# Editing a nanobody against a winged helix-turn-helix regulator

The nanobody covers a surface made of helices and an adjoining loop on a winged helix-turn-helix transcriptional regulator from a Clostridiaceae bacterium. The patch mixes hydrophobic side chains with acidic and basic ones.

Target sequence: MDRIELEKRADMIKAISHPDRLCIVFGLCRHQCNVGQIQNKLGLSQSGLSQHLAKLKAAGIIRGERNGKQICYHVVDGLARDVVELVFIGLDMTEEDCF

Starting nanobody: QVQLVESGGGSVQAGGSLRLSCAASGRTLSDSIVAWFRQAPGKERENVAVIDVKYAVTYYAESVKGRFTISRDNAKNTVYLQMNSLKPEDTAVYYCAAVERGLFGGRRPGNYAYWGQGTQVTVSS

Predicted starting complex, target first:
């Protein structure tokens, strides 16, 4: 049982091992329906954003819910949220640097 | 209403030590990012140290590494800054600041929602 959980946690770490995905997770903790602002701020194409979101979703970090014409994403993995927070400790950044 | 109160400031000769305390009331710090900042006369407020209180993960400004230690005591709802080997350039008003985990804390003062009033540290030659 603990081996299976260790493998899930390794997969989660792989999924957040990218600067853009770190910013996406951190931004979604604050603005669930605002992936367009995150896309524009990070300079991502639609396909680039979609690939990042797919990786985070496959790792169980985020979940999408349709809200009318748009999809709102929620960070649903509490450990992933905590790990991303720790990555930003001591960085000389603001919210605007990610979105 | 969250309040942060610093204490432990004072005057000390170079090479001495002081321990600052940042006591919180109104909410626990256990789910907060807490930082110490300092401001010398005529200078901008600068980050000294940061702690993620939940995990006790820390960051230190290069100028204080190896001399200062940030720590927490959750039972007392308090964060500390142990300052050893003090130098005259450490002279400043020291401020404690806090923000909820899940928001940017880090090194920028503008990221922090709650601030103490400050405590003076003076290091003489």
């Amino acid at each position: 049982m603990d081996r299976i959980e260790l493998e899930k946690r390794a997969d989660m770490i792989k999924a957040i091992s990218h600067p853009d995905r770190l910013c996406i997770v951190f931004g979604l903790c604050r603005h669930q329906c605002n992936v367009g602002q995150i896309q524009n701020k990070l300079g991502l194409s639609q396909s680039g954003l979609s690939q990042h979101l797919a990786k985070l979703k496959a790792a169980g970090i985020i979940r999408g819910e349709r809200n009318g014409k748009q999809i709102c994403y929620h960070v649903v993995d509490g450990l992933a949220r905590d790990v991303v927070e720790l990555v930003f400790i001591g960085l000389d950044m603001t919210e605007e640097d990610c979105f | 209403q969250v309040q942060l109160v610093e204490s432990g400031g004072g005057s000390v000769q170079a090479g001495g030590s002081l321990r600052l305390s940042c006591a919180a009331s109104g909410r626990t710090l256990s789910d907060s990012i807490v930082a110490w900042f300092r401001q010398a006369p005529g200078k901008e407020r600068e980050n000294v140290a940061v702690i993620d209180v939940k995990y006790a993960v820390t960051y230190y400004a290069e100028s204080v590494k190896g001399r200062f230690t940030i720590s927490r005591d959750n039972a007392k709802n308090t964060v500390y800054l142990q300052m050893n080997s003090l130098k005259p350039e450490d002279t400043a008003v020291y401020y404690c600041a806090a923000v909820e985990r899940g928001l940017f804390g880090g090194r920028r003062p503008g990221n922090y929602a709650y601030w103490g009033q400050g405590t003076q540290v003076t290091v003489s030659s």

Numbering is sequential along each chain and follows no antibody scheme. Every structure and outcome here is a computed view of the interface, with nothing measured at the bench.

At the start, the binder's CDR1 and CDR2 lie along the target helix bearing D82, E85, L86 and I89. CDR3 reaches target F26 and R30 and follows the loop from G90 to T94. Each mutant is made from the running best, initially this starting design, and compared with it.

## D52R and F104D

Binder D52 in CDR2 rests on target L86, near the like charge of E85. F104 in CDR3 sits among target F26, F88, M93, T94, E95 and C98. With both edits, predicted affinity is down. The mutant has no reliable pose, but a carboxylate in that largely hydrophobic site plausibly costs more than any gain from reversing the charge at 52.

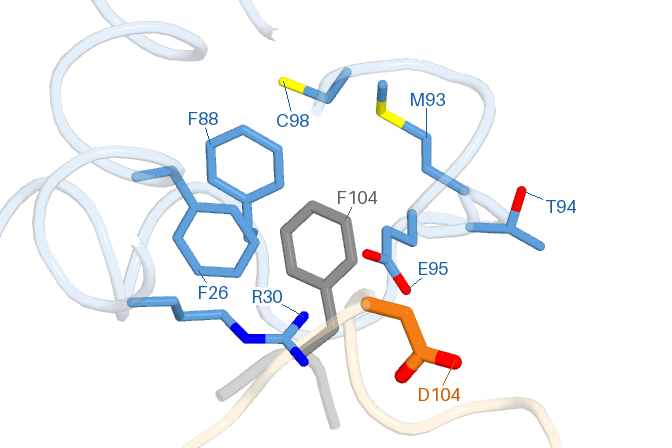
Binder F104D by target F26, F88 and M93, with the old side chain gray, the new one orange and target residues blue. Only one of the repeated predictions is pictured each time, with dashes for its possible hydrogen bonds; the discussion ignores those that don't recur across predictions.

## G106A

G106 in CDR3 only grazes target F88, G90 and L91. In the presence of G106A, modelled binding appears diminished, and the nanobody cannot be placed with confidence. There may be no room for a methyl group, or the loop may need backbone angles that favor glycine.

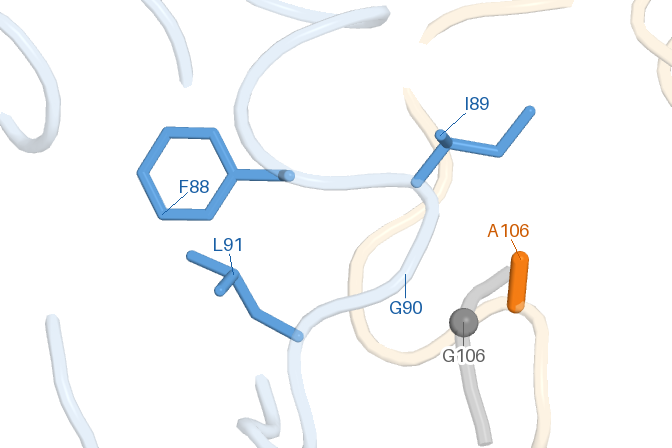
Binder G106A beside target F88, I89, G90 and L91.

## L103R and N111L

In CDR3, L103 leans on target R30, and N111 hydrogen-bonds to the backbone of target M93. Together the edits seem to enhance predicted affinity greatly, and this mutant becomes the running best.

The backbones of binder R103, F104 and L111 now all hydrogen-bond to target R30. F104 trades target M93 and T94 for C29, and binder R101 gains a salt bridge to target E85. The loop probably settles better around R30, enough to offset the like charge that R103 brings nearby. Neither edit can be credited alone.

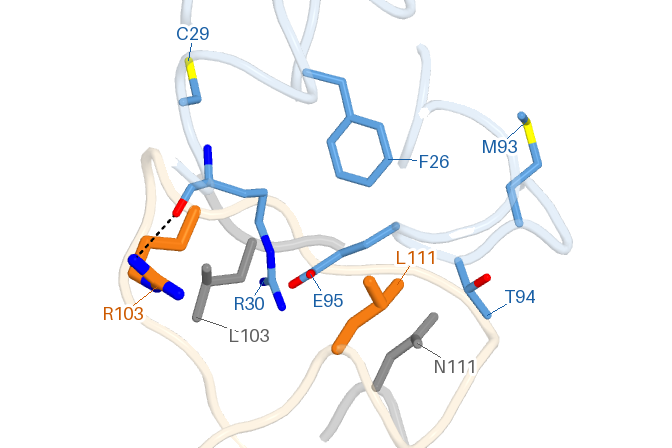
Binder L103R and N111L with target C29, R30 and M93.

## V57L and G105S

V57 in CDR2 touches target L86, while G105 in CDR3 brushes target E85 and F88. What these edits produce is much weaker predicted binding, with no dependable pose. Both add bulk next to the same target helix, so crowding at either position is a reasonable guess.

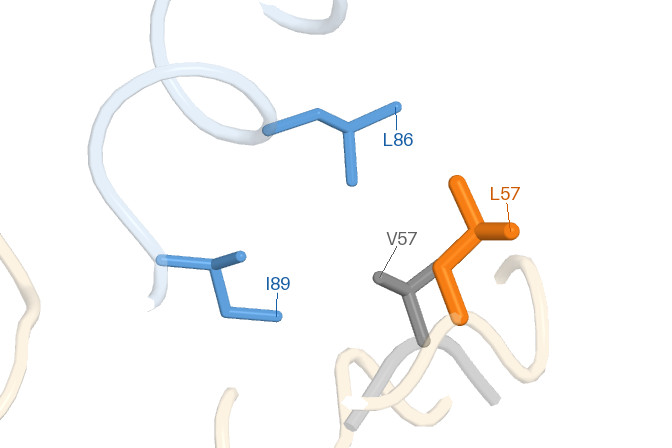
Binder V57L near target L86 and I89.

## L111E

Binder L111 holds target R30 through its backbone. After L111E, the modelled interface is plausibly less stable. The glutamate does form a salt bridge with R30, but binder R107 loses its backbone hydrogen bond and packing with target L91, and R108 stops packing against target D92. The new ion pair may draw CDR3 away from the target loop.

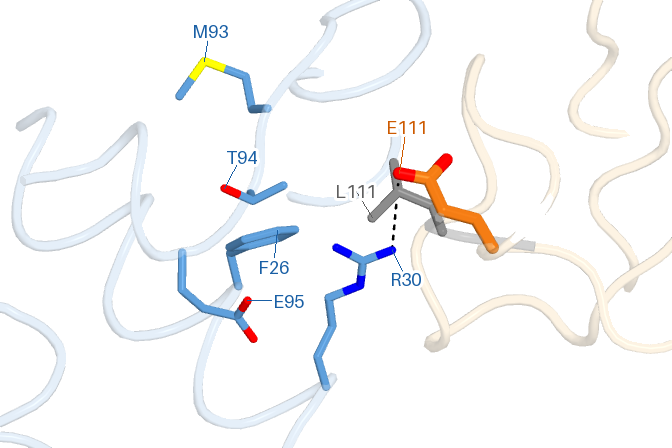
Binder L111E with target R30, T94 and E95.

## R101K, G102D and L111Q

In CDR3, R101 pairs with target D82 and E85, while the backbones of G102 and L111 bond to target E85 and R30, respectively. If these edits are made, binding is expected to be far poorer. No clear pose emerges. An aspartate beside E85 is suspect, though lysine may also span two carboxylates less well than arginine.

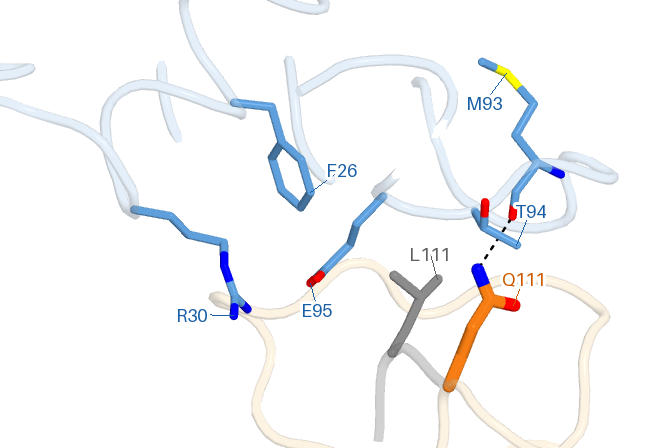
Binder L111Q with target R30, M93 and T94.

## D52W and V57A

D52 and V57 in CDR2 both contact target L86. Predicted affinity for this mutant is sharply down, and its placement is uncertain. Removing the charge near target E85 sounds helpful, but tryptophan may be too large there, and alanine would cover less of L86.

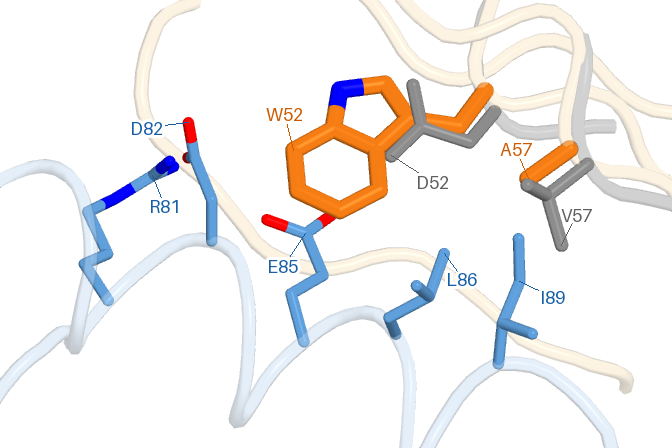
Binder D52W and V57A by target D82, E85, L86 and I89.

## I33L, G102S and L111V

I33 in CDR1 lies against target E85 and I89, and binder G102 and L111 make backbone bonds to target E85 and R30. With all three edits present, computed binding appears greatly diminished. Without a trustworthy pose the cause is unclear, although any side chain at 102 could disturb the backbone's approach to E85.

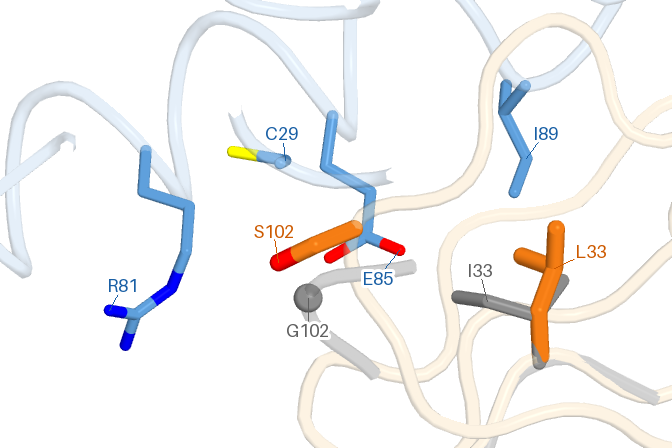
Binder G102S and I33L, laid onto the running best's pose, with target C29, R81, E85 and I89.

## G102Y and G106F

Binder G102 bonds to target E85, and G106 now skims target F88, I89 and L91. The two aromatics seem to diminish predicted affinity severely, leaving no settled pose. As with G106A, the likely problem is lost clearance or lost backbone freedom.

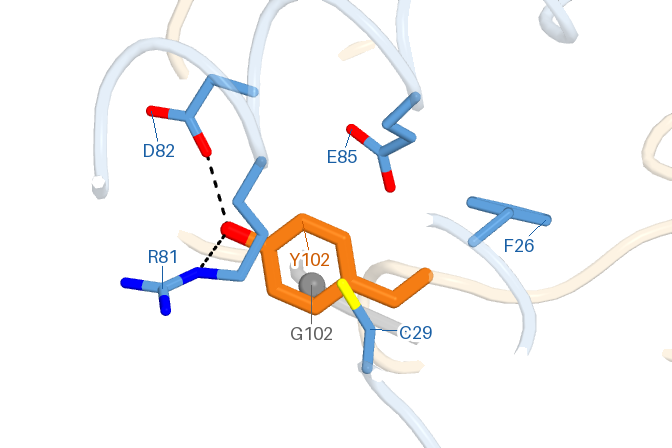
Binder G102Y among target C29, R81, D82 and E85.

## F104Y, R107K and L111V

Binder F104 nestles against target F26, C29, V84, E85 and F88. R107 runs along target G90 to D92, pairing backbones with L91, and L111 bonds to target R30. These conservative edits produce far weaker computed binding and no credible pose. A tyrosine hydroxyl may fit the hydrophobic site poorly, but the other two edits could contribute as much.

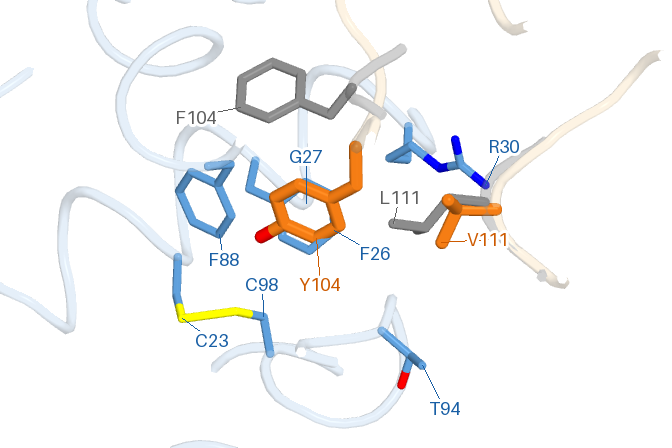
Binder F104Y and L111V, laid onto the running best's pose, with target F26, R30, F88 and T94.

## R108K and L111D

R108 in CDR3 forms a salt bridge with target D92 and lies along M93 and T94, while L111 bonds to target R30. After these edits, the predicted interface is much less stable, and its geometry is unresolved. The aspartate recalls L111E, suggesting that an acid suits 111 poorly.

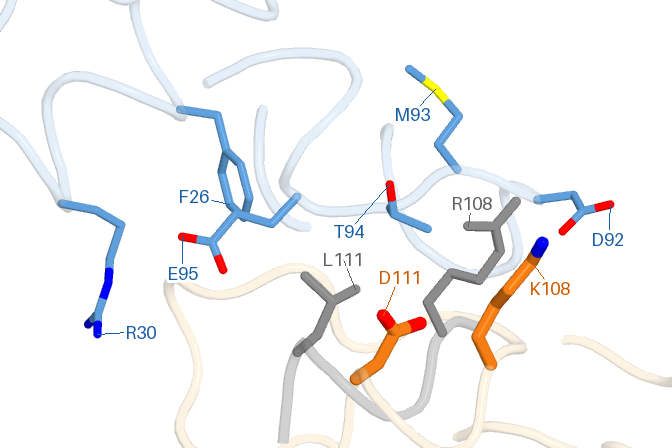
Binder R108K and L111D with target R30, D92, M93 and T94.

## I33G

Binder I33 supplies CDR1's contact with target E85 and I89. If it is cut back to glycine, binding is expected to be far poorer. There is no firm pose to inspect, but this lone edit implies that the side chain matters, whether by covering the helix or by bracing the binder's loops.

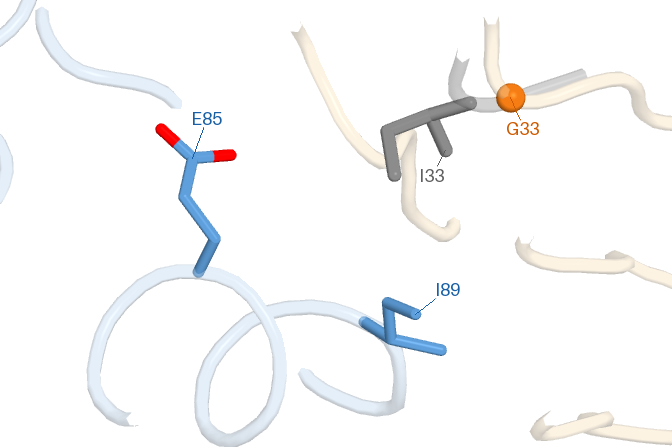
Binder I33G opposite target E85 and I89.

## A56G, R108K and A113D

A56 in CDR2 and A113 in CDR3 make no lasting target contact, whereas R108 engages target D92, M93 and T94. Predicted affinity is up, and all three edits pass into the running best.

K108 keeps the same salt bridge and packing, and G56 and D113 stay clear of the target, so the contacts do not explain the gain. Lysine's acceptance here does point toward L111D as the trouble in the earlier pair.

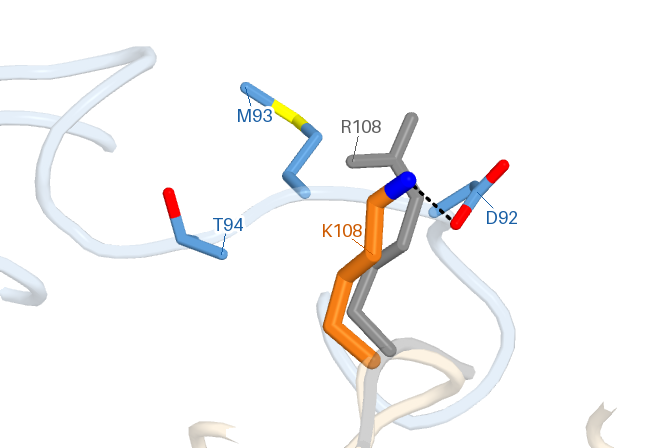
Binder R108K beside target D92, M93 and T94.

## G110M

G110 in CDR3 makes only glancing contact with target R30. In the presence of G110M, modelled binding appears enhanced, and the edit joins the running best. The methionine lies against target T94, probably adding buried surface where there is room for a flexible side chain.

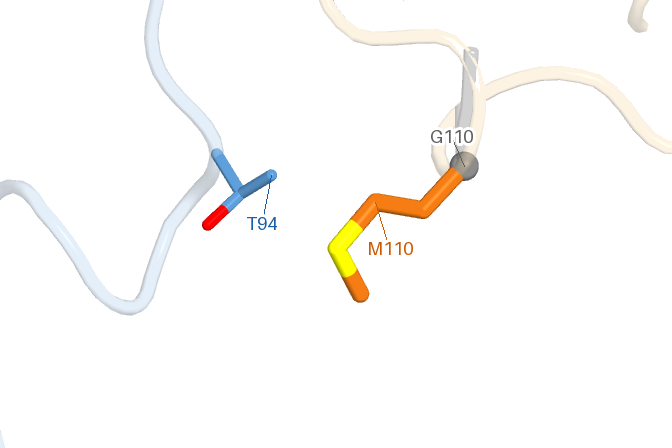
Binder G110M next to target T94.

## Y59G and L111Y

Y59 in CDR2 covers target G90, and binder L111 now touches target T94 as well as bonding to R30. This pair seems to diminish predicted affinity greatly.

G59 hardly reaches the target. Y111 meets target R30 and hydrogen-bonds to E95, but its backbone bond to R30 is gone. Binder F104 also loses target F88, and R107 its backbone bond to target L91. Lost CDR2 packing and a displaced CDR3 may both contribute.

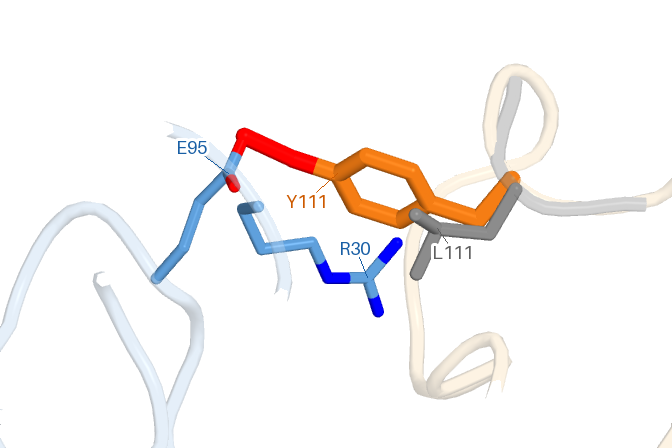
Binder L111Y with target R30 and E95, the old binder laid onto the new pose.

## G105A and K108M

Binder G105 lightly touches target E85 and F88, and K108 pairs with target D92. What the edits produce is much weaker predicted binding. M108 keeps the packing but cannot make the salt bridge, and A105 still only brushes the helix. Binder F104 picks up target R81, while L111 loses its bond to target R30. The missing charge, a nudge from the new methyl group, or both could be responsible.

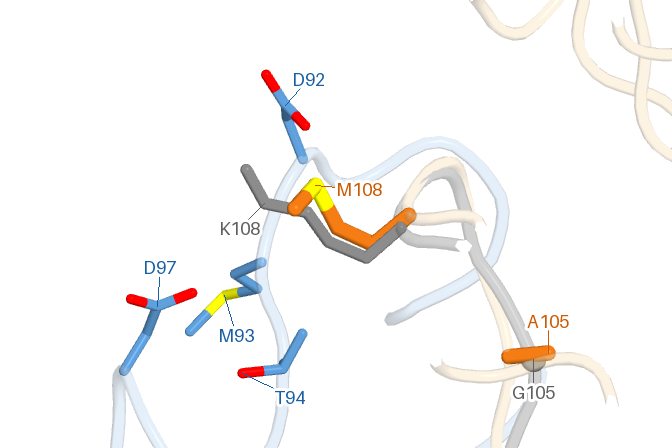
Binder K108M and G105A with target D92, M93, T94 and D97.

## L103R, N111L, A56G, R108K, A113D and G110M together

The best design overall carries these six edits and is predicted to bind far better than the start, with a confidently modelled interface.

Final nanobody: QVQLVESGGGSVQAGGSLRLSCAASGRTLSDSIVAWFRQAPGKERENVAVIDVKYGVTYYAESVKGRFTISRDNAKNTVYLQMNSLKPEDTAVYYCAAVERGRFGGRKPMLYDYWGQGTQVTVSS

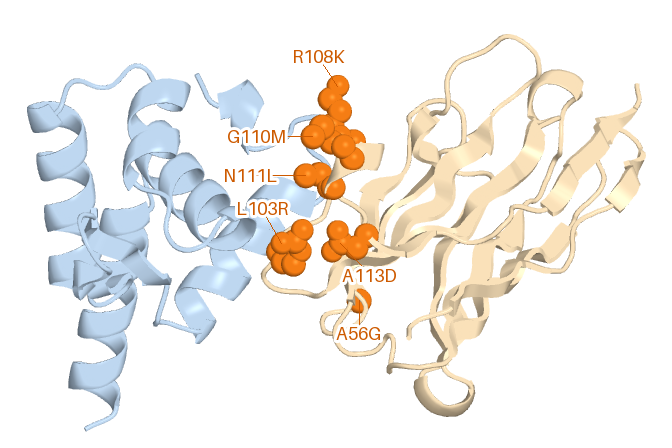
The whole final complex, with the target pale blue, the binder pale orange and side chains that differ from the start as orange spheres.

The predictions favor a binder that answers the target's acids with positive charge: K54 and R101 at target D82, R101 at E85, and lysine or arginine at 108 for D92. They favor hydrophobic cover on the helices, with F104 against target F26 and F88, I33 and V50 on I89, and Y55 and V57 on L86. Along the target loop, binder Y59 covers G90 and M110 reaches T94.

Backbone hydrogen bonds also appear central, from binder 103, 104 and 111 to target R30 and from 107 to target L91. Leucine at 111 is compatible with them, whereas glutamate and tyrosine gain side-chain contacts in mutants that lose backbone bonds. The predictions argue against acids at binder 104 or 111, against stripping I33, and against side chains at G102, G105 or G106, though among those glycines only 106 is tested alone.